Side-chain swaps in a nanobody against a thioredoxin family protein

The target was a thioredoxin family protein from Actinomycetota, with the sequence: MNAQASPEPAAPAPTGARPPRLAGLEQPGLVFFFDPASGRCRRVEGFLAQVLQRRRNHRTFKLYRVDRDARPELAQRFGIEAVPALAVLEGKQVRARLEEPRGCQDIERFLAPWLH

The starting nanobody, numbered sequentially rather than by an antibody scheme, was: EVQLVESGGGVVQPGGSLRLSCAASGFTFSSSWMYWYRQAAGIERELIASINPDGKGVYVKSVKGRFTISRDNSENTMYLQMNSLRAEDTGLYYCAKLPGEDDIVLMLRDRGLYYWGQGTLVTVSS

Predicted complex (target, then binder):
């Protein structure tokens, strides 16, 4: 299946080809959008780590980190305009998003439906 | 059948401008997210810009401020205005779309299952 591979190598770019559909995520995805130059983003990432460490949530989500400047199309697709930001993905759907959390309490409230 | 045909590439001096077009057919263009990628010789294709159905564009850092993506839904055409061109902008430019509008998981996993055109060559030479 070609659907989960890295960007296609330099093979000819076919027009009209139909790739197979991919299955959705099997567990909730948690996507952290950040700017690597931002101290605020680093601090929020630390808050996220603390929240997930509690009550055995370190494997509750499949974690993704997205550099907003390297992947602006992902931020756009998730509806993220400001970083730091979190989004929860179930199957193929964005379920919730939170921009600019201020601390662990904000993150914990946001993630509560999924946390142990 | 999905068809994407790029045009407008050419040879230009550094600091110059080019406008690329992507003519689209075989799908509902007005509701589709569209993408521009480029490929320099010997490396992987890289995203440079995307545009949502409403015409809002986003850009990677290396082209932000110099390139503008736009669309004309009545003509099923996407454009890329490239200004202040540099030698490192040289490459084959492709327009692309995902197979489905709700395939956000494909984007997150970066699996590369896009429909592509044949590309249009941009050469920036001094």
């Amino acid at each position: 299946m070609n659907a989960q591979a890295s960007p296609e190598p330099a093979a000819p770019a076919p027009t009209g080809a139909r790739p197979p559909r991919l299955a959705g995520l099997e567990q909730p995805g948690l996507v952290f959008f950040f700017d690597p130059a931002s101290g605020r983003c680093r601090r929020v990432e630390g808050f996220l780590a603390q929240v997930l460490q509690r009550r055995r949530n370190h494997r509750t989500f499949k974690l993704y980190r997205v550099d907003r400047d390297a992947r602006p199309e992902l931020a756009q697709r998730f509806g993220i305009e400001a970083v730091p930001a979190l989004a929860v993905l179930e199957g193929k759907q964005v379920r919730a998003r939170l921009e600019e959390p201020r601390g662990c309490q904000d993150i914990e409230r946001f993630l509560a439906p999924w946390l142990h | 059948e999905v068809q994407l045909v790029e045009s407008g590439g050419g040879v230009v001096q550094p600091g110059g401008s080019l406008r690329l077009s992507c003519a689209a057919s075989g799908f509902t263009f007005s509701s589709s997210w569209m993408y521009w990628y480029r490929q320099a010789a010997g490396i992987e294709r890289e995203l440079i810009a995307s545009i949502n159905p409403d015409g809002k564009g986003v850009y990677v850092k290396s082209v932000k401020g110099r390139f503008t993506i736009s669309r004309d839904n009545s003509e099923n055409t996407m454009y890329l205005q490239m200004n202040s061109l540099r030698a490192e902008d040289t490459g084959l430019y492709y327009c692309a779309k995902l197979p489905g509008e709700d395939d956000i998981v494909l984007m997150l996993r970066d699996r590369g299952l896009y429909y592509w055109g044949q590309g249009t060559l941009v050469t920036v030479s001094s």

All structures and binding outcomes described here were predicted by computation, and none was measured.

The first variant combined Lys56Arg in the binder's CDR2 with Tyr115Phe in CDR3. Lys56 had made a backbone hydrogen bond to target Gln76, while Tyr115 had hydrogen-bonded to the backbone of target Ala17 and rested on Pro19. The predicted outcome was no real change in binding, and the starting design was kept. Arg56 retained the backbone bond and added a salt bridge to target Glu81, whereas Phe115, lacking the hydroxyl, had no lasting contact. A gain and a loss may have cancelled, or neither may have mattered much.

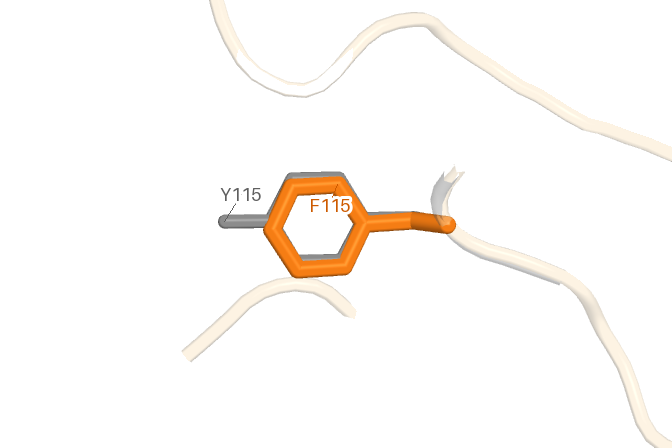
Tyr115Phe, with the old binder laid onto the new pose, the old side chain gray and the new one orange; target residues, otherwise blue, are too distant to be drawn. Here and below, any dashes link polar atoms that lie close in one sampled model; the text counts only contacts that most of the models share.

Asp103Trp and Leu106Trp placed two large rings in CDR3, where Asp103 had formed a salt bridge with target Lys92 and Leu106 had touched target Leu22. Interaction with the target was predicted to be unaffected, and neither swap was retained. Trp103 lay against target Arg77, Phe78 and Val94, and Trp106 against Pro19, Pro20 and Leu22. The binder shifted, and its Asp102 took over the bridge to Lys92. The loop seemed able to rearrange around the extra bulk without profiting from it.

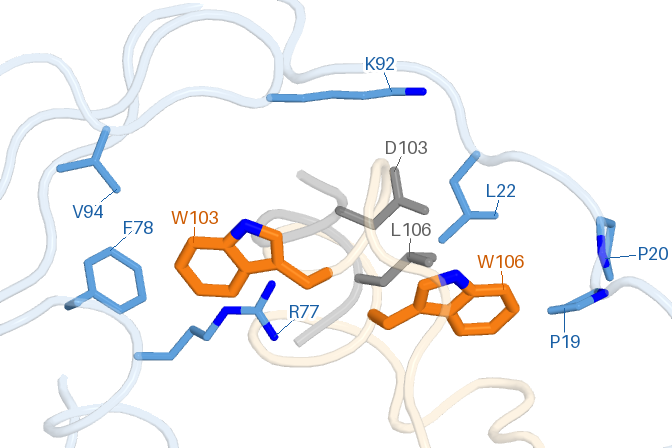
Asp103Trp and Leu106Trp, with target Pro19, Pro20, Leu22, Arg77, Phe78, Lys92 and Val94.

Ile104Leu altered a CDR3 residue that sat against Arg77 and Phe78 on a target helix. Of the starting design and this variant, neither was predicted to be the better binder, so the swap was set aside. Leucine kept both contacts and also reached target Leu89, suggesting that the two isomers covered this patch about equally well.

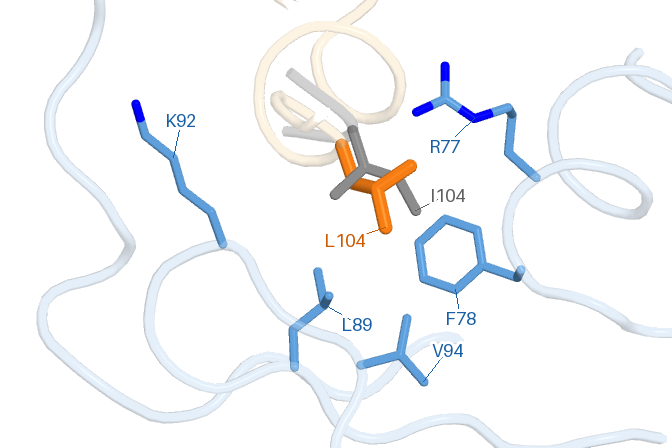
Ile104Leu, with target Arg77, Phe78, Leu89, Lys92 and Val94.

Ile104Pro replaced the same neighbour of target Arg77 and Phe78 with a ring that constrains the backbone. The computed affinity was about the same, and isoleucine stayed. Proline held on to Phe78 alone, but in the shifted complex binder Val58 reached target Glu73 and binder Leu108 reached target Leu74. These additions may have offset the CDR3 contacts lost with target Pro19, Leu22 and Lys92.

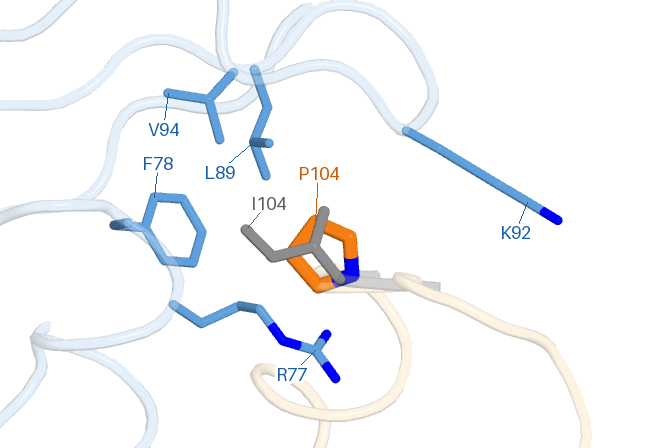
Ile104Pro, with target Arg77, Phe78, Leu89, Lys92 and Val94.

Met107His changed a CDR3 residue that made a backbone hydrogen bond to target Arg71 and lay along Glu73, Leu74 and Arg77. The modelled outcome was essentially unchanged binding, and the swap was not adopted. Histidine gave up Arg77 but preserved the other contacts. A backbone bond does not require a particular side chain, which may explain the tolerance.

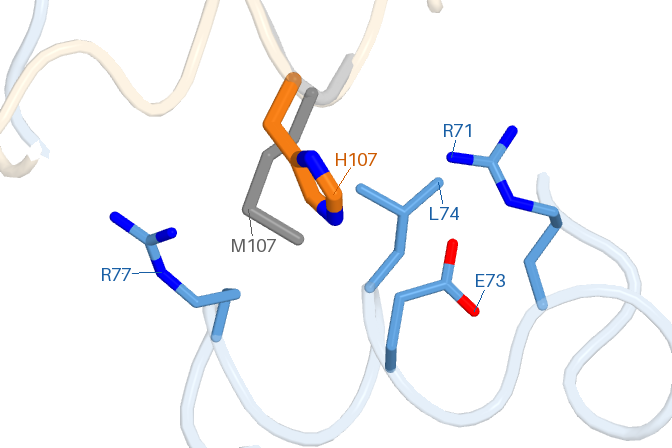
Met107His, with target Arg71, Glu73, Leu74 and Arg77.

Met107Val put a short, branched residue in place of the methionine spanning target Glu73, Leu74 and Arg77. The predicted interaction was unaffected, and methionine remained. Valine kept only Leu74 and the backbone bond to target Arg71. Binder Tyr35 also parted from target Glu73, and binder Ser50 lost its hydrogen bond to target Gln76. Neither that bond nor a long side chain at position 107 appeared essential.

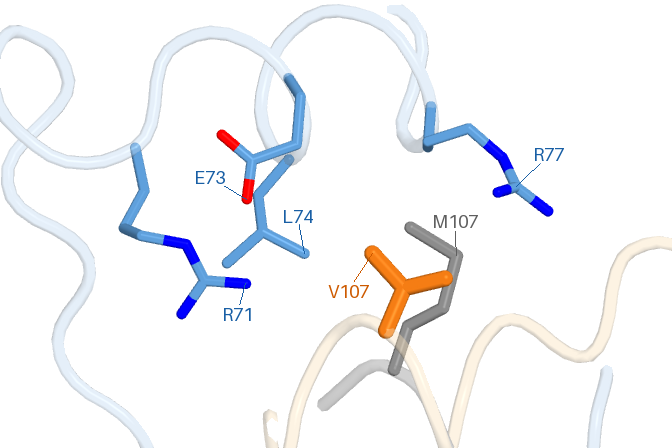
Met107Val, with target Arg71, Glu73, Leu74 and Arg77.

Asp110Leu exchanged an acidic CDR3 residue, which had touched target Pro7, for a hydrophobic one. Neither design emerged as the better predicted binder, so the starting sequence still stood. Leucine left Pro7 and only grazed target Arg71, apparently finding little nonpolar surface to bury itself against.

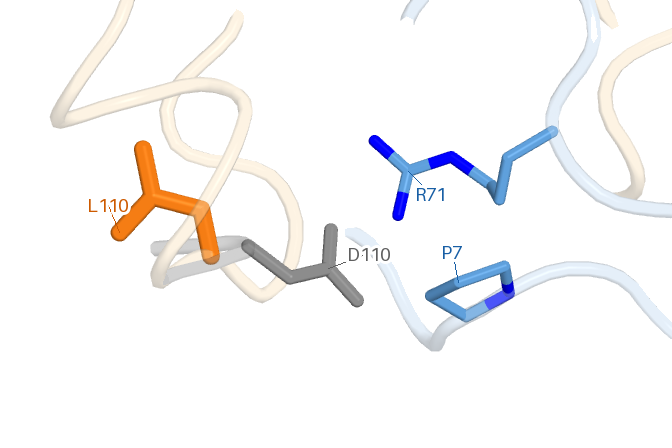
Asp110Leu, with target Pro7 and Arg71.

Asp110Asn replaced the same aspartate beside target Pro7 with its neutral amide. After this swap the predicted affinity was higher, and the variant became the best design so far. The binder shifted, and Asn110 made only glancing contact with target Arg71, so the contacts did not explain the gain. Removing the charge was unlikely to be the whole reason, because leucine had done that too. A small, neutral but polar residue may have suited the loop better.

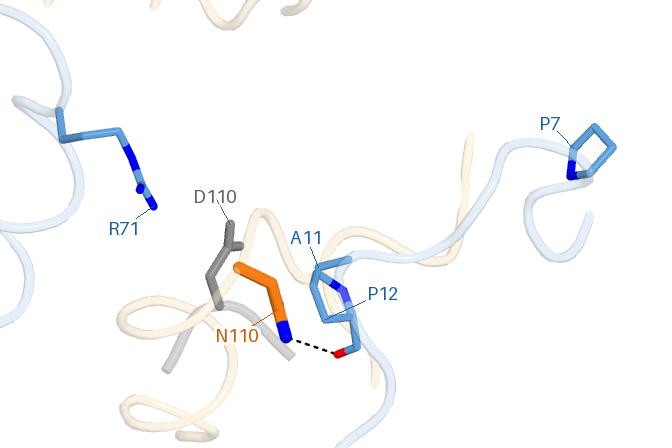
Asp110Asn, with target Pro7, Ala11, Pro12 and Arg71.

With Asn110 in place, Ser50His enlarged a CDR2 residue that hydrogen-bonded to target Gln76. The outcome was a large loss of predicted binding, and the swap was discarded. Histidine still bonded to Gln76 and also pressed against target Pro72 and Glu73. However, binder Lys56 and Val58 lost their hold on Gln76, and binder Val60 left Pro72. The ring probably wedged the surrounding binder surface away from the target helix.

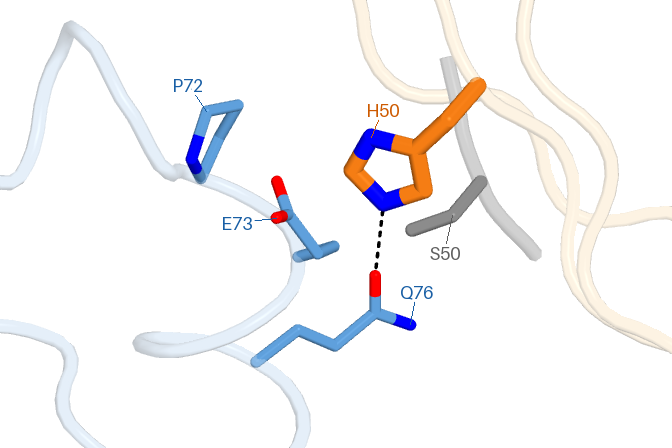
Ser50His, with target Pro72, Glu73 and Gln76.

Leu106Val and Leu108Trp were made together in CDR3. In the best design so far, Leu106 had no persistent contact, while Leu108 nestled among target Val31, Tyr64, Leu74 and Phe78. Interaction was predicted to be disfavoured, and both leucines were kept. Val106 likewise found no steady partner, and Trp108 added target Pro20 and Val66 to the existing contacts as the binder moved. The indole may have been too bulky for this hydrophobic pocket, although its effect could not be separated from that of Val106.

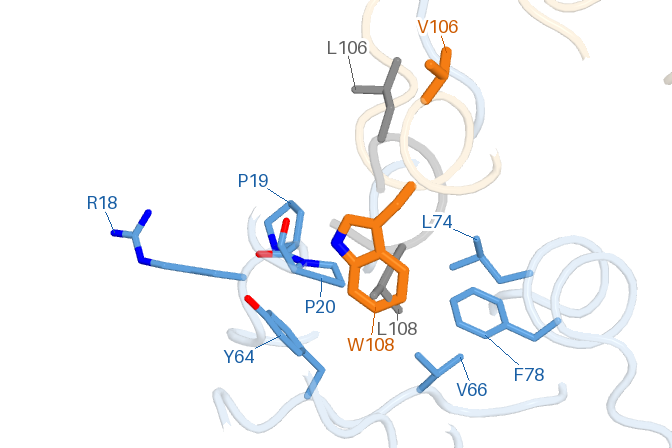
Leu106Val and Leu108Trp, with target Arg18, Pro19, Pro20, Tyr64, Val66, Leu74 and Phe78.

Met107Leu returned to the residue lying along target Glu73, Leu74 and Arg77. Between this variant and the best design so far, the prediction favoured neither, and methionine was retained. Leucine reproduced those contacts and the backbone bond to target Arg71. As with histidine and valine, the position seemed indifferent to the side chain while that bond persisted.

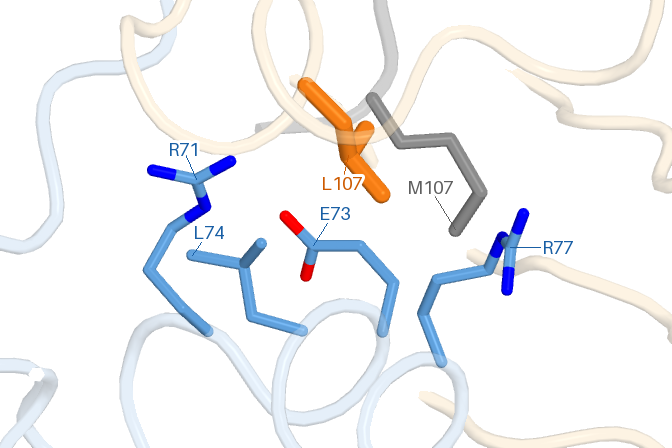
Met107Leu, with target Arg71, Glu73, Leu74 and Arg77.

Arg109Leu changed a CDR3 arginine that only brushed target Leu25, Lys62 and Tyr64. The computed affinity rose, and this variant, carrying Leu109 and Asn110, became the best design so far. Leucine settled against Tyr64, while binder Asp102 and Asp103 formed salt bridges with target Lys92 and Arg77, respectively. A nonpolar side chain plausibly suited the aromatic ring better than a positive charge held near Lys62, though the rearranged loop may also have contributed.

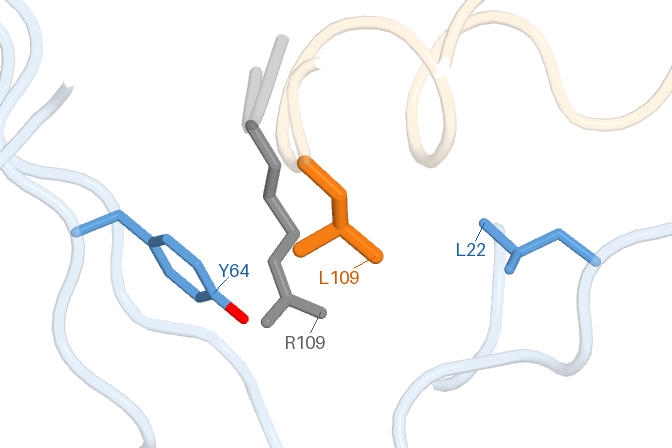
Arg109Leu, with the old binder laid onto the new pose and target Leu22 and Tyr64 drawn.

Val58Gln and Tyr59Ile altered adjacent CDR2 residues. Val58 had rested on target Pro72 and Gln76, and Tyr59 had scarcely reached Pro72. The predicted outcome was a large loss of binding, and the pair was rejected. Neither new residue held a contact, binder Leu47 left target Glu73, and binder Ser50 lost its bond to Gln76. Replacing the compact valine with a flexible, polar residue probably loosened the fit against the helix, but the tyrosine may also have been supporting CDR2.

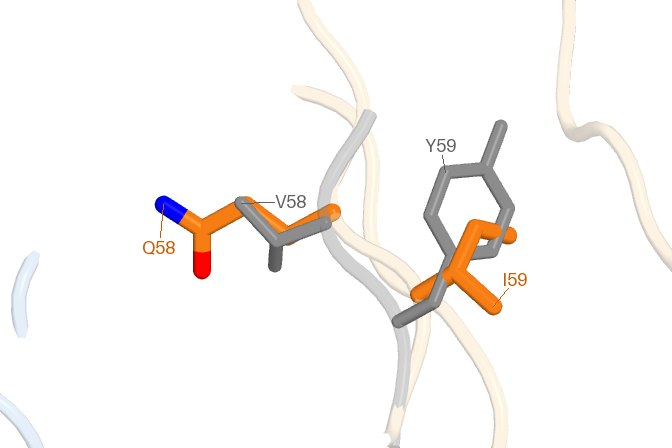
Val58Gln and Tyr59Ile, with the old binder laid onto the new pose and no target residue near enough to be drawn.

Leu108Ala shortened the CDR3 leucine, which now touched target Val31, Tyr64 and Phe78. The modelled interaction was disfavoured, and leucine stayed. Alanine lost those partners, instead touching target Leu74 and making a backbone hydrogen bond to Arg71, while the loop's salt bridges were reshuffled. A methyl group was presumably too small to fill the pocket, and the new polar contacts did not appear to compensate.

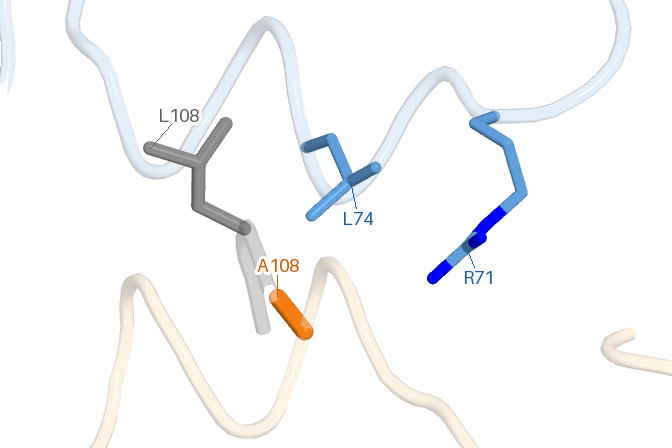
Leu108Ala, with the old binder laid onto the new pose and target Arg71 and Leu74 drawn.

Ser50Phe in CDR2 was paired with Arg111Ser in CDR3. Ser50 had hydrogen-bonded to target Gln76, and Arg111 had lightly touched target Leu22. Of the two designs, the best design so far was by a wide margin the better predicted binder, and it was kept. Ser111 had no stable contact. Phe50 lay against target Pro72, Glu73 and Gln76, but binder Lys56 and Val58 again lost Gln76. The resemblance to Ser50His pointed to crowding at position 50, without excluding a cost from Arg111Ser.

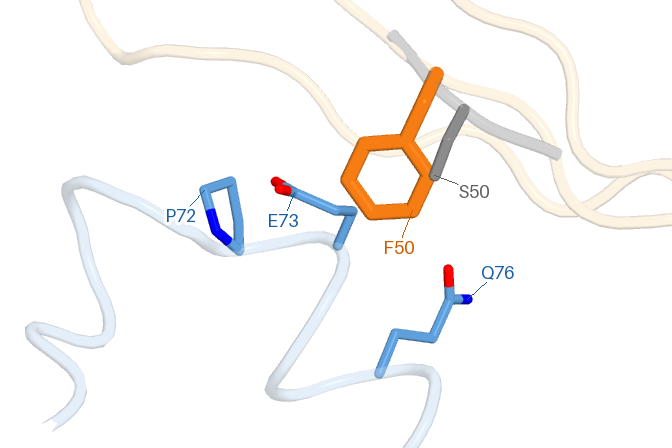
Ser50Phe, with target Pro72, Glu73 and Gln76.

Leu108Gly removed the side chain that sat among target Val31, Tyr64 and Phe78. The predicted affinity was far lower, and the swap was dropped. The binder could not be placed reliably on the target, so no new contacts could be described. Glycine probably both emptied the pocket and made the loop more flexible, which would fit a loss greater than that with alanine.

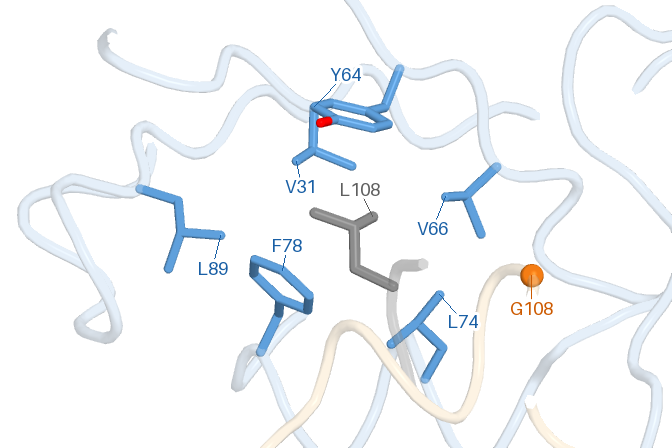
Leu108Gly, laid onto the earlier design's pose, with target Val31, Tyr64, Val66, Leu74, Phe78 and Leu89.

Pro99Val and Ile104Leu were combined in CDR3, where Pro99 had touched target Pro19 and Ile104 had lain against target Arg77, Phe78 and Val94. The outcome was a gain in predicted binding, and both swaps were carried forward. Val99 met target Pro7, and Leu104 kept Arg77 and Phe78. Binder Tyr37 reached target Ala10 and binder Glu101 made a backbone hydrogen bond to Arg77, although the salt bridges that had appeared with Leu109 were lost. Replacing the proline may have freed the loop to accommodate the target's N-terminal segment. Ile104Leu had been neutral alone, but only in the starting design, so the gain could be assigned only to the pair.

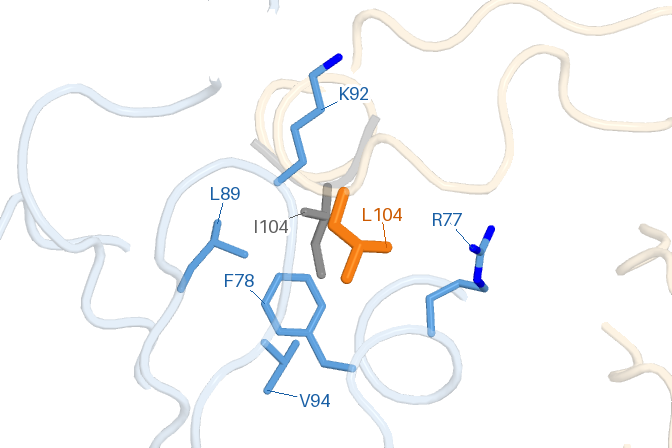
Ile104Leu in the paired variant, with target Arg77, Phe78, Leu89, Lys92 and Val94.

The best design overall carried Pro99Val, Ile104Leu, Arg109Leu and Asp110Asn. It was predicted to bind far better than the starting nanobody, with moderate confidence in the modelled interface. Its sequence was: EVQLVESGGGVVQPGGSLRLSCAASGFTFSSSWMYWYRQAAGIERELIASINPDGKGVYVKSVKGRFTISRDNSENTMYLQMNSLRAEDTGLYYCAKLVGEDDLVLMLLNRGLYYWGQGTLVTVSS

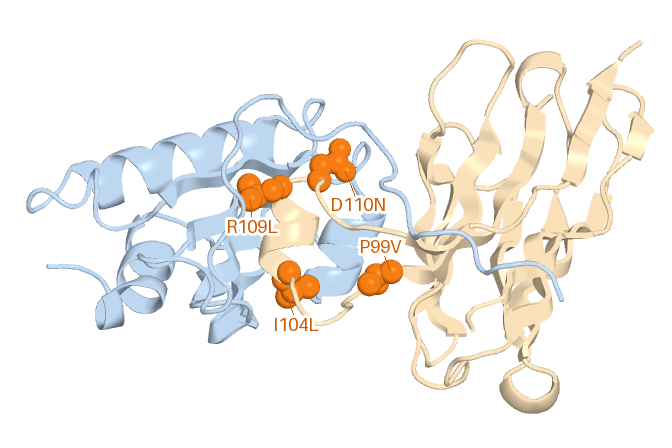
The whole final complex, with the target pale blue, the binder pale orange and the side chains that differ from the start as orange spheres.

Taken together, the predictions favoured a binder that fitted closely against the target helix from Pro72 to Phe78 and filled the hydrophobic pocket beside it. Against the helix, they favoured a small serine at binder position 50 and a compact valine at 58, with Tyr59 retained. In the pocket lined by target Val31, Tyr64 and Leu74, they favoured leucine at binder position 108. Around this core, the preferred binder residues were a nonpolar leucine at 109 against target Tyr64, a neutral, polar asparagine at 110, and valine at 99 together with leucine at 104. Position 107 accepted several side chains, all of which kept the backbone bond to target Arg71.

The predictions argued against bulky rings at binder position 50, the joint swap of Val58 and Tyr59, and any shortening of Leu108 to alanine or glycine. Tryptophan at 108 was also disfavoured, at least alongside Val106. Larger side chains often touched more of the target without improving predicted binding, so matching each residue to the space available appeared to matter more than adding contacts.